A binder for this site on a Streptomyces anti-sigma factor antagonist faces a mixed surface. Exposed valine, isoleucine and methionine side chains lie among arginines, acidic residues and backbone groups, and any polar group that is covered gives up some of its water.

The target sequence is: MVDRVLVVAVHGEIDHDVQDVLSQAMLTDDGRTQPRIVADLSGVTFMDSSGINVLVTVHRRVNAAQGWLRIAGAQEAVVRLLNMVGIDEIIDCHPPSNRPSNT

The starting design, an 85-residue minibinder, is: SEILRRVGERRGVDVADMPRTEEEYEFYRRLFALVERRMRRVMREYREAGREGTPEYRHVRRVFTNLLEYLEGYIVLYRVAQALQ

In silico complex, binder last:
Amino acid sequence: MVDRVLVVAVHGEIDHDVQDVLSQAMLTDDGRTQPRIVADLSGVTFMDSSGINVLVTVHRRVNAAQGWLRIAGAQEAVVRLLNMVGIDEIIDCHPPSNRPSNT
Amino acid sequence: SEILRRVGERRGVDVADMPRTEEEYEFYRRLFALVERRMRRVMREYREAGREGTPEYRHVRRVFTNLLEYLEGYIVLYRVAQALQ
Repeated sequence: MVDRVLVVAVHGEIDHDVQDVLSQAMLTDDGRTQPRIVADLSGVTFMDSSGINVLVTVHRRVNAAQGWLRIAGAQEAVVRLLNMVGIDEIIDCHPPSNRPSNT
Repeated sequence: SEILRRVGERRGVDVADMPRTEEEYEFYRRLFALVERRMRRVMREYREAGREGTPEYRHVRRVFTNLLEYLEGYIVLYRVAQALQ
């Protein structure tokens, strides 16, 4: 059983122009079952509905294959947008690398 | 089918990505309802704050409307596919 996690690091603005490239990067078919994907949004400065549509489509497709998609490192503006529309209720969103203080 | 393709084009969604099971269809239905409730609340908050004239309001509103259209498109595609069986 393969335990590898695919990390897709995204930079800049996510809009309609990059929708297909982003989708292809996350849905790379390398023969794996149970895809496990982390979308690293730490470099993302702007997102519109095109980016959200990709996240929803990828989430649905990887869950159908009994995998998962998680969002990591999203900046404040992007986190606010995702929470506002309700994506945080369906896709696991890990906050920016905000390590808790070790006592 | 030609009917499904025409519906997908009209709705701006890809037939190749449509839900194929009742479970996947229910995912889109539940997400649509969630997003619609969030839109109503958020738009009301902007209105009550007098912020409906701002660029951020226009961006947020467009994100909501485009997302709802996307989700509805797949909901409709599934319903049409079921009716064609």

All structures and binding effects described here are computed predictions, and none has been measured.

At the start, the binder's second helix lays Phe27 and Leu31 against target Val56 and Ile90, while its third brings Phe64 and Leu67 to target Val85. Binder Asp17, Glu24 and Tyr28 gather around target Arg60. Each mutant is made from the best design so far, called the parent, and only an improvement replaces that parent.

True or false: Met18Pro would boost the binder's affinity for the target.

Prediction: False; affinity stays about level. In the binder's loop, methionine only grazes target Arg60, whereas proline makes a backbone hydrogen bond to it. Binder Asp17 gains a salt bridge to that arginine, but binder Arg20 brings a like charge close, so gains and losses may cancel.

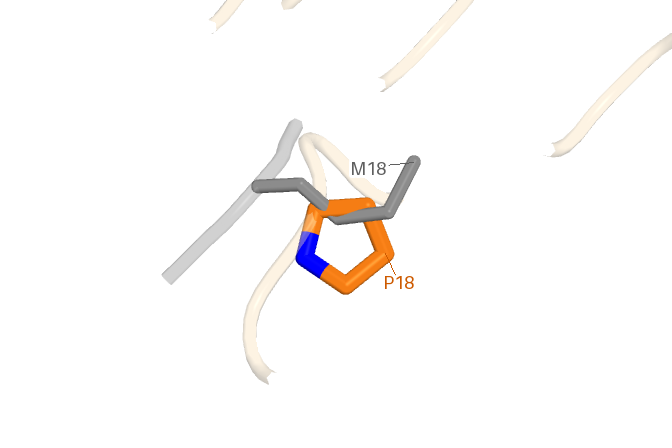
Met18Pro, with no target residue near enough to draw; close-ups show old side chains in gray, new ones in orange and target residues in blue. These views use one predicted model apiece and draw its polar contacts as dashes; only those that persist from model to model count as bonds in the text.

Could Leu34Phe give the binder a tighter hold on the target?

Prediction: No, a looser hold. On the second helix, the ring keeps leucine's contacts with target Gly86 and Glu89 and adds Ile90. However, binder Phe27 loses Ile90, and binder His59 and Val63 lose target Asp48, suggesting that the extra bulk unsettles the fit.

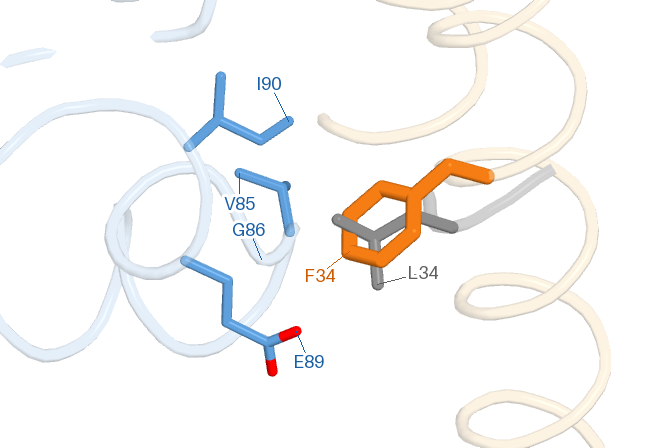
Leu34Phe beside target Gly86, Glu89 and Ile90.

How should the mutant with Asp17Phe and Leu34Lys rank against the parent in binding?

Prediction: Below the parent. In the loop, Phe17 trades a salt bridge with target Arg61 for packing against Leu27, Thr57 and Arg61. Lys34 does the reverse, trading leucine's packing for a salt bridge with target Glu89. Either exchange could be responsible.

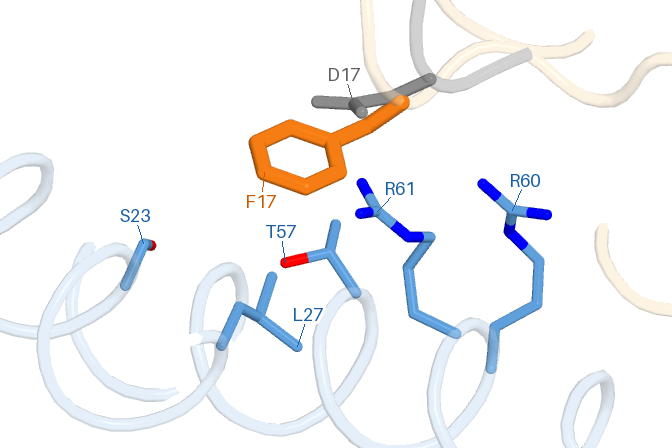
Asp17Phe among target Leu27, Thr57, Arg60 and Arg61.

Would Asp17Arg tighten or loosen the grip on the target?

Prediction: Neither, likely. Arginine loses the salt bridge to target Arg61, finds a hydrogen bond to Ser23 and keeps the backbone bond to Arg60. This loop position does not appear to need a negative charge.

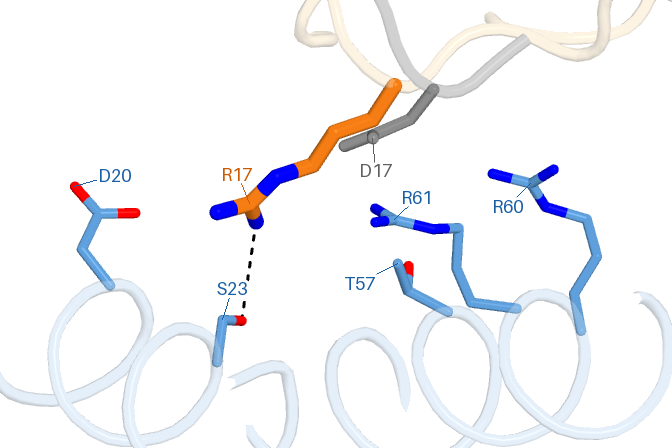
Asp17Arg with target Ser23, Arg60 and Arg61.

Do Arg38Gln and Leu67Gln undermine what the parent already does well?

Prediction: Yes, they undermine it badly. On the second helix, Gln38 loses the salt bridge to target Glu89 and bonds to the backbone of Met84 instead of Asn83. On the third, Gln67 keeps target Ile52 and bonds to Asn53 but leaves Val85. A polar amide on this nonpolar patch is plausibly costly, though the two effects are not separated.

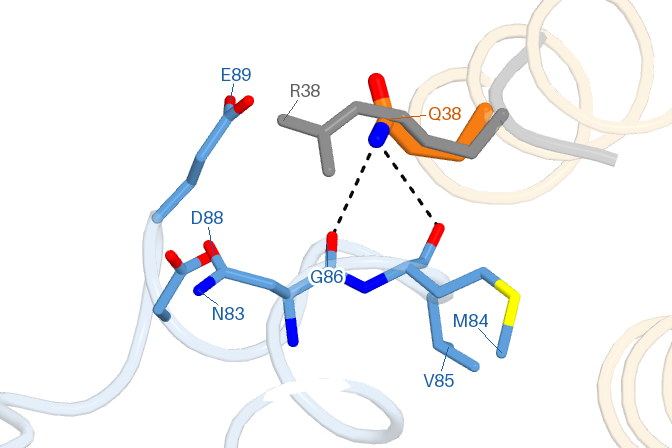
Arg38Gln near target Asn83, Met84, Val85 and Glu89.

True or false: Val42Leu with Tyr70Leu would raise affinity.

Prediction: False; affinity goes down. Although larger than valine, Leu42 on the second helix only brushes target Met84. On the third, Leu70 still rests against target Asn53 but lacks the hydroxyl for tyrosine's hydrogen bonds to Thr57 and the Asn53 backbone. Both changes may contribute.

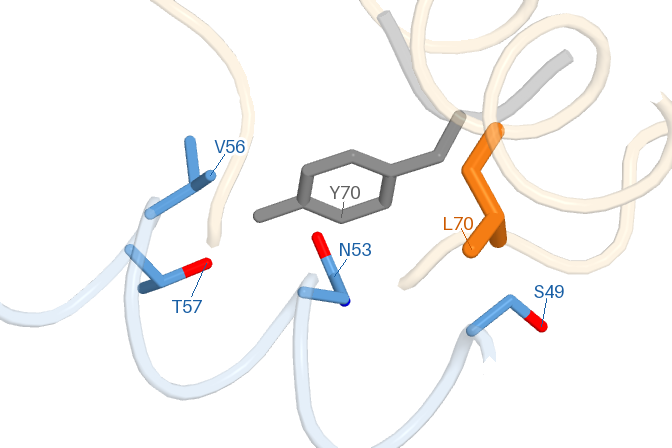
Tyr70Leu beside target Asn53, Val56 and Thr57.

Could Asp17Glu, His59Arg and Phe64Ile together tighten the binder's hold?

Prediction: No, the hold is far looser. Glu17 preserves aspartate's interactions, which points suspicion toward the third helix. There Arg59 keeps target Phe46 but loses Asp48 and the bond to the Met47 backbone, while Ile64 gives up nearly all of phenylalanine's packing against target Met84 and Val85.

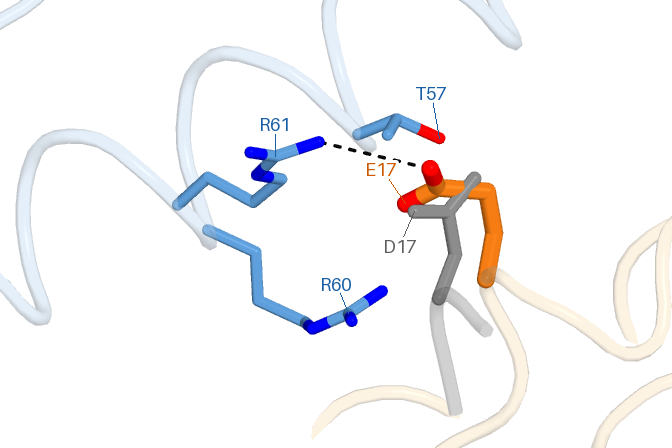
Asp17Glu with target Thr57, Arg60 and Arg61.

Where should the mutant with Glu24Lys, Leu34Gln and Leu71Ile rank against the parent?

Prediction: Far below it. The binder cannot be placed reliably, so its new contacts are unknown. In the parent, Glu24 pairs with target Arg60, Leu34 covers target Gly86 and Glu89, and Leu71 skims target Val56. Repulsion between the new lysine and that arginine is one possible cause.

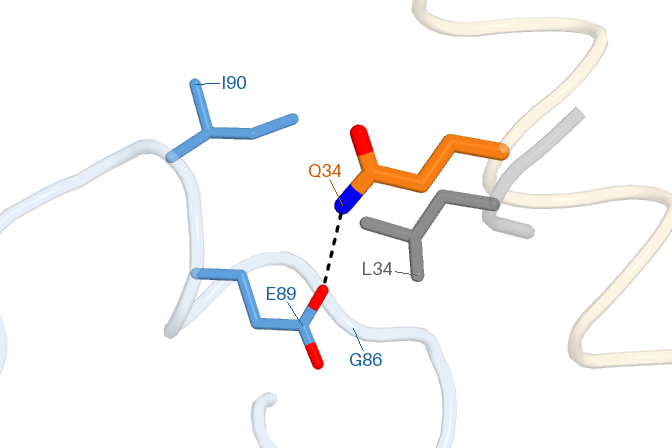
Leu34Gln with target Gly86, Glu89 and Ile90.

Would Leu31Gln with Arg38Met tighten or loosen the grip?

Prediction: Loosen it greatly. Gln31 keeps target Ile90 but loses Val56, and Met38 only skims the stretch from target Asn83 to Glu89 that arginine engages. Binder Phe27 and Leu67 also lose nonpolar contacts. Disruption of the hydrophobic center is a reasonable inference, although neither substitution is tested alone.

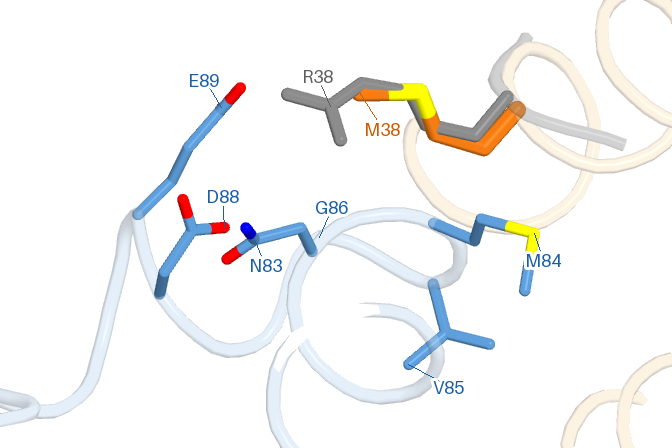
Arg38Met near target Asn83, Val85, Gly86 and Glu89.

Does Leu34Pro undermine the parent's binding?

Prediction: Yes, severely. Proline keeps no lasting contact where leucine meets target Gly86 and Glu89. It also lacks the backbone NH that a helix uses for hydrogen bonding, and a distorted second helix could explain why binder Leu31 leaves target Val56 and binder Leu67 leaves target Val85.

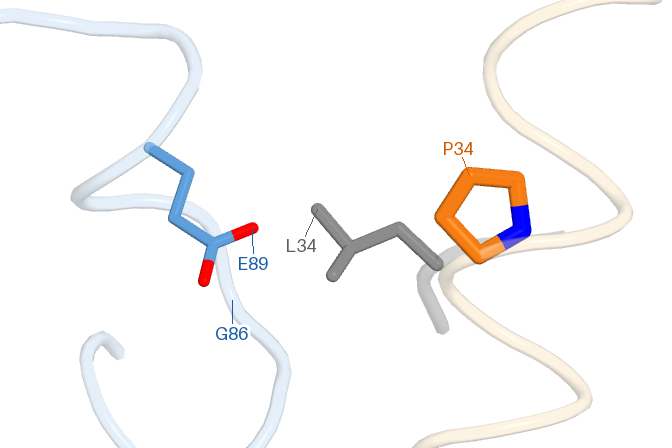
Leu34Pro beside target Gly86 and Glu89.

True or false: Leu71Asp would boost affinity for the target.

Prediction: False; affinity falls sharply, and no dependable bound arrangement emerges. Leu71, on the third helix, hardly reaches target Val56, so lost contact explains little. A carboxylate may be costly to bury beside that valine, or may disturb the binder's own fold.

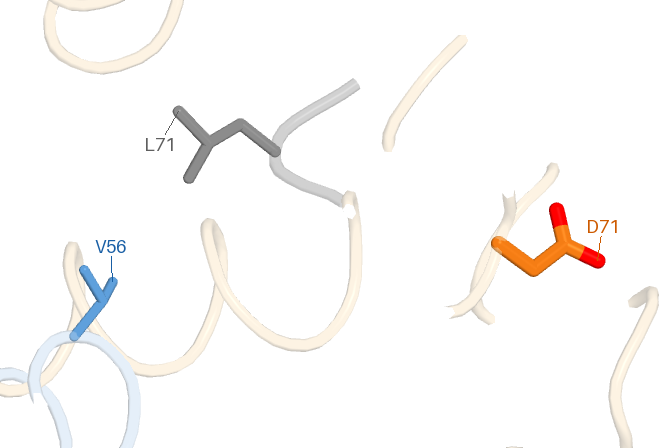
Leu71Asp, overlaid on the parent's pose, near target Val56.

Could Val35Trp give the binder a firmer hold?

Prediction: No, a weaker one. Valine on the second helix just reaches target Val85, while tryptophan presses against Ile52, Val56 and Val85 and bonds to the Val85 backbone. Yet binder Arg38 loses packing and binder Tyr70 loses its bond to target Thr57. The large ring may crowd the interface more than it fills it.

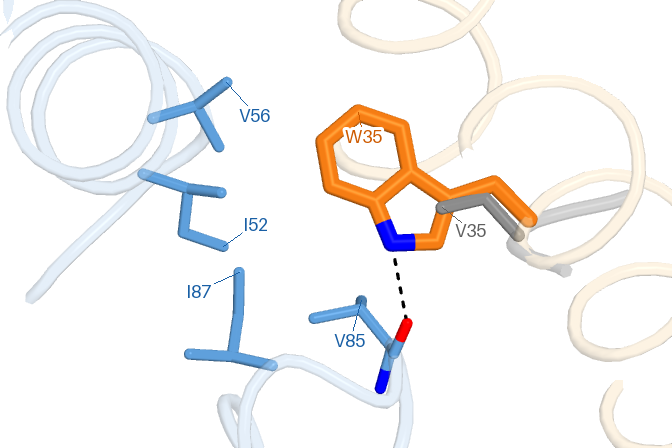
Val35Trp among target Ile52, Val56, Val85 and Ile87.

How should the mutant with Glu24Leu, Leu31Asp and Tyr70Gln rank against the parent?

Prediction: Far below the parent, with a placement too uncertain to show contacts. The substitutions remove the acid paired with target Arg60, put a charge where leucine meets target Val56 and Ile90, and take away the ring lying on target Asn53. Any of these could do harm.

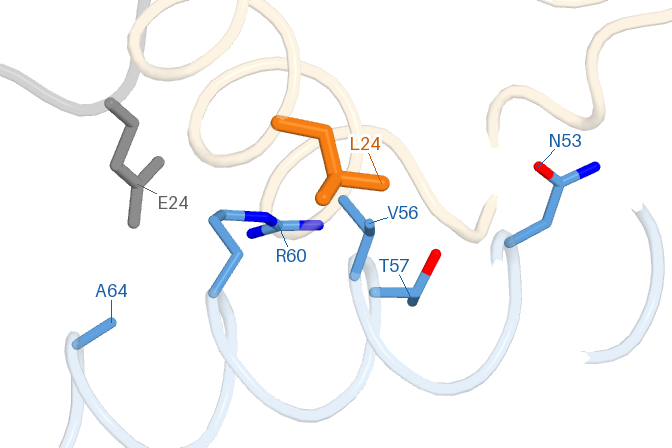
Glu24Leu, overlaid on the parent's pose, near target Val56, Thr57 and Arg60.

Would Asp17Asn with Asn66Asp tighten or loosen the grip?

Prediction: Tighten it. Asn17 keeps the backbone bond to target Arg60, replaces the Arg61 salt bridge with a hydrogen bond and settles against Thr57. On the third helix, position 66 only grazes target Ser49, before and after. Nearby, binder Tyr70 gains packing with target Ser49 and Ser50 while losing its Thr57 bond. Neither substitution can take sole credit, and both pass into the new parent.

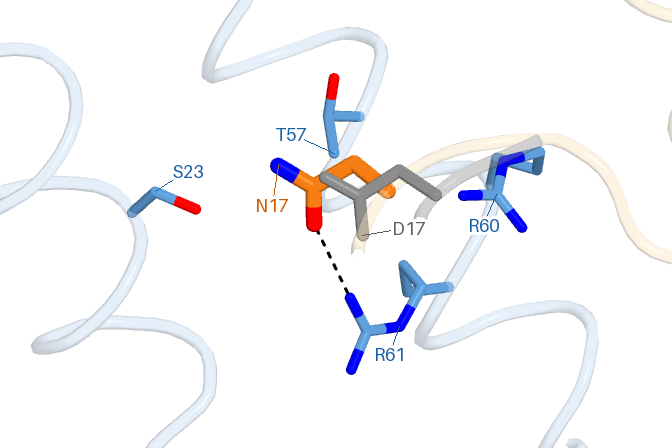
Asp17Asn with target Thr57, Arg60 and Arg61.

Does Arg38Asn undermine what this parent does well?

Prediction: No, it builds on it. Arginine's salt bridges with target Asp88 and Glu89 and its bond to the Asn83 backbone disappear, while asparagine stays against Val85 and bonds to its backbone. A short amide may offer a well-placed hydrogen bond with less flexibility to surrender, and exposed salt bridges are often worth little. Although binder Leu67 loses target Val85, Asn38 is carried forward.

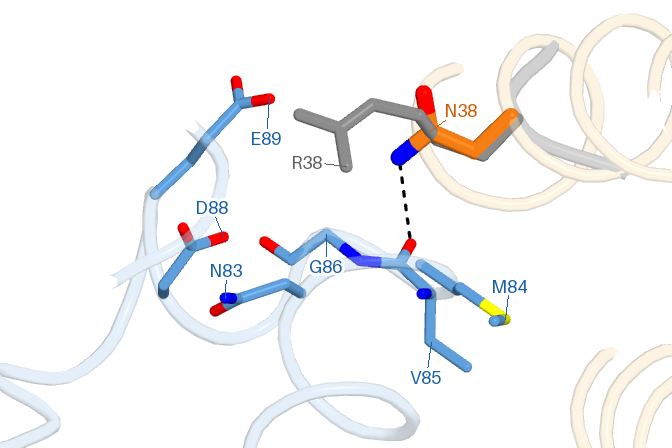
Arg38Asn near target Asn83, Val85, Asp88 and Glu89.

True or false: Leu34Phe with Glu56Arg would increase affinity.

Prediction: False; affinity drops. Phe34 meets the same target residues as leucine does in this parent. On the third helix, Arg56 turns a salt bridge with target Arg80 into a meeting of like charges, and binder Phe64 loses target Met84. Repulsion probably contributes, but Leu34Phe alone is also unfavorable in the starting design.

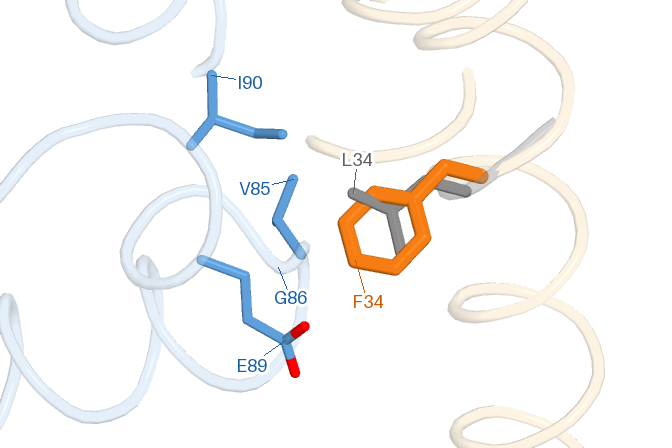
Leu34Phe beside target Val85, Gly86, Glu89 and Ile90.

Could Asp14Ser, His59Phe and Glu72Lys give the binder a tighter hold?

Prediction: Yes, a tighter hold. Phe59 forgoes histidine's bond to the backbone of target Met47 but sets a more hydrophobic ring against Phe46 and Asp48. Binder Val63 and Leu67 regain target Ser49 and Val85, respectively. Positions 14, in the loop, and 72, on the third helix, make no persistent target contact before or after, so Phe59 is the likeliest cause, though unproven. All three join the parent.

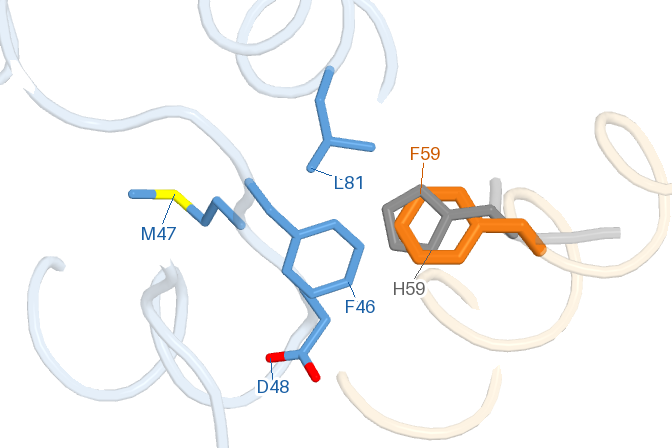
His59Phe with target Phe46, Met47, Asp48 and Leu81.

Where should the mutant with Arg10Ala, Tyr46Phe and Glu69Ser rank in binding?

Prediction: About level with the parent. Positions 10 and 69, on the first and third helices, have no stable target partner in either form. On the second, Phe46 loses only tyrosine's glancing contact with target Arg80 and Met84. These positions seem peripheral, and the substitutions are not kept.

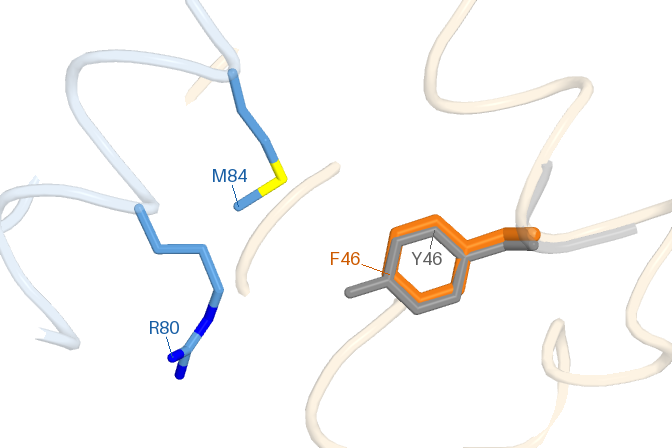
Tyr46Phe near target Arg80 and Met84.

Would Tyr28His with Leu67Trp tighten or loosen the grip?

Prediction: Loosen it greatly. On the second helix, His28 still lies against target Arg60 but loses tyrosine's hydrogen bond to it. Trp67 keeps target Ile52 and exchanges Val85 for Val56 and Ile87. The missing bond, an oversized ring or both could account for the decline.

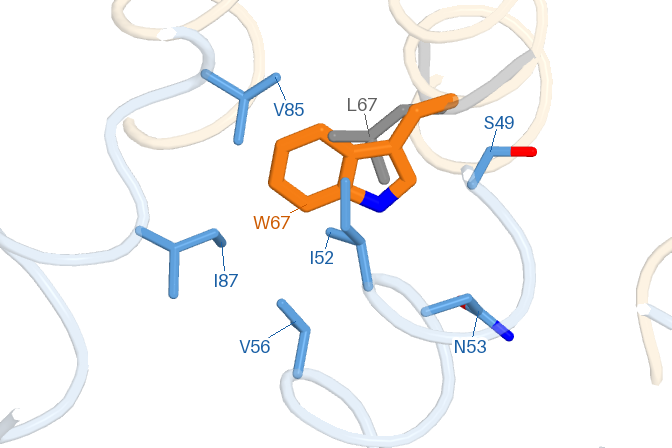
Leu67Trp among target Ile52, Val56, Val85 and Ile87.

The best design overall carries Asp14Ser, Asp17Asn, Arg38Asn, His59Phe, Asn66Asp and Glu72Lys. It is predicted to bind far better than the starting design, and its interface is modelled with confidence.

Its sequence is: SEILRRVGERRGVSVANMPRTEEEYEFYRRLFALVERNMRRVMREYREAGREGTPEYRFVRRVFTDLLEYLKGYIVLYRVAQALQ

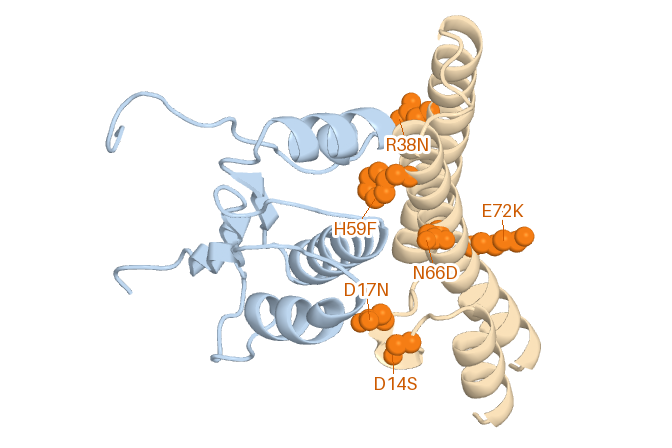
The final complex, with the target in pale blue, the binder in pale orange and side chains that differ from the start as orange spheres.

The predictions favor a binder with a closely fitted hydrophobic center. Binder Phe27 and Leu31 cover target Val56 and Ile90, while binder Val42, Val60, Phe64 and Leu67 cover the patch formed by target Ile52, Met84 and Val85. Leucine remains the preferred residue at binder positions 34 and 71. Position 38 favors a short amide that bonds to the backbone of target Val85, and position 59 probably favors phenylalanine against target Phe46.

Around that center, they favor keeping binder Glu24 and Tyr28 at target Arg60, binder Glu56 opposite target Arg80, and binder Tyr70 on target Asn53, although this evidence comes from combined substitutions. Binder position 17 keeps its backbone bond to target Arg60 with every side chain tried, and neutral asparagine suits it. The predictions argue against proline at position 34, aspartate at 71 and bulky rings at 34 or 35. With less certainty, they also discourage polar residues at 31 or 67, tryptophan at 67, and positive charges at 24 or 56, which face the target's arginines.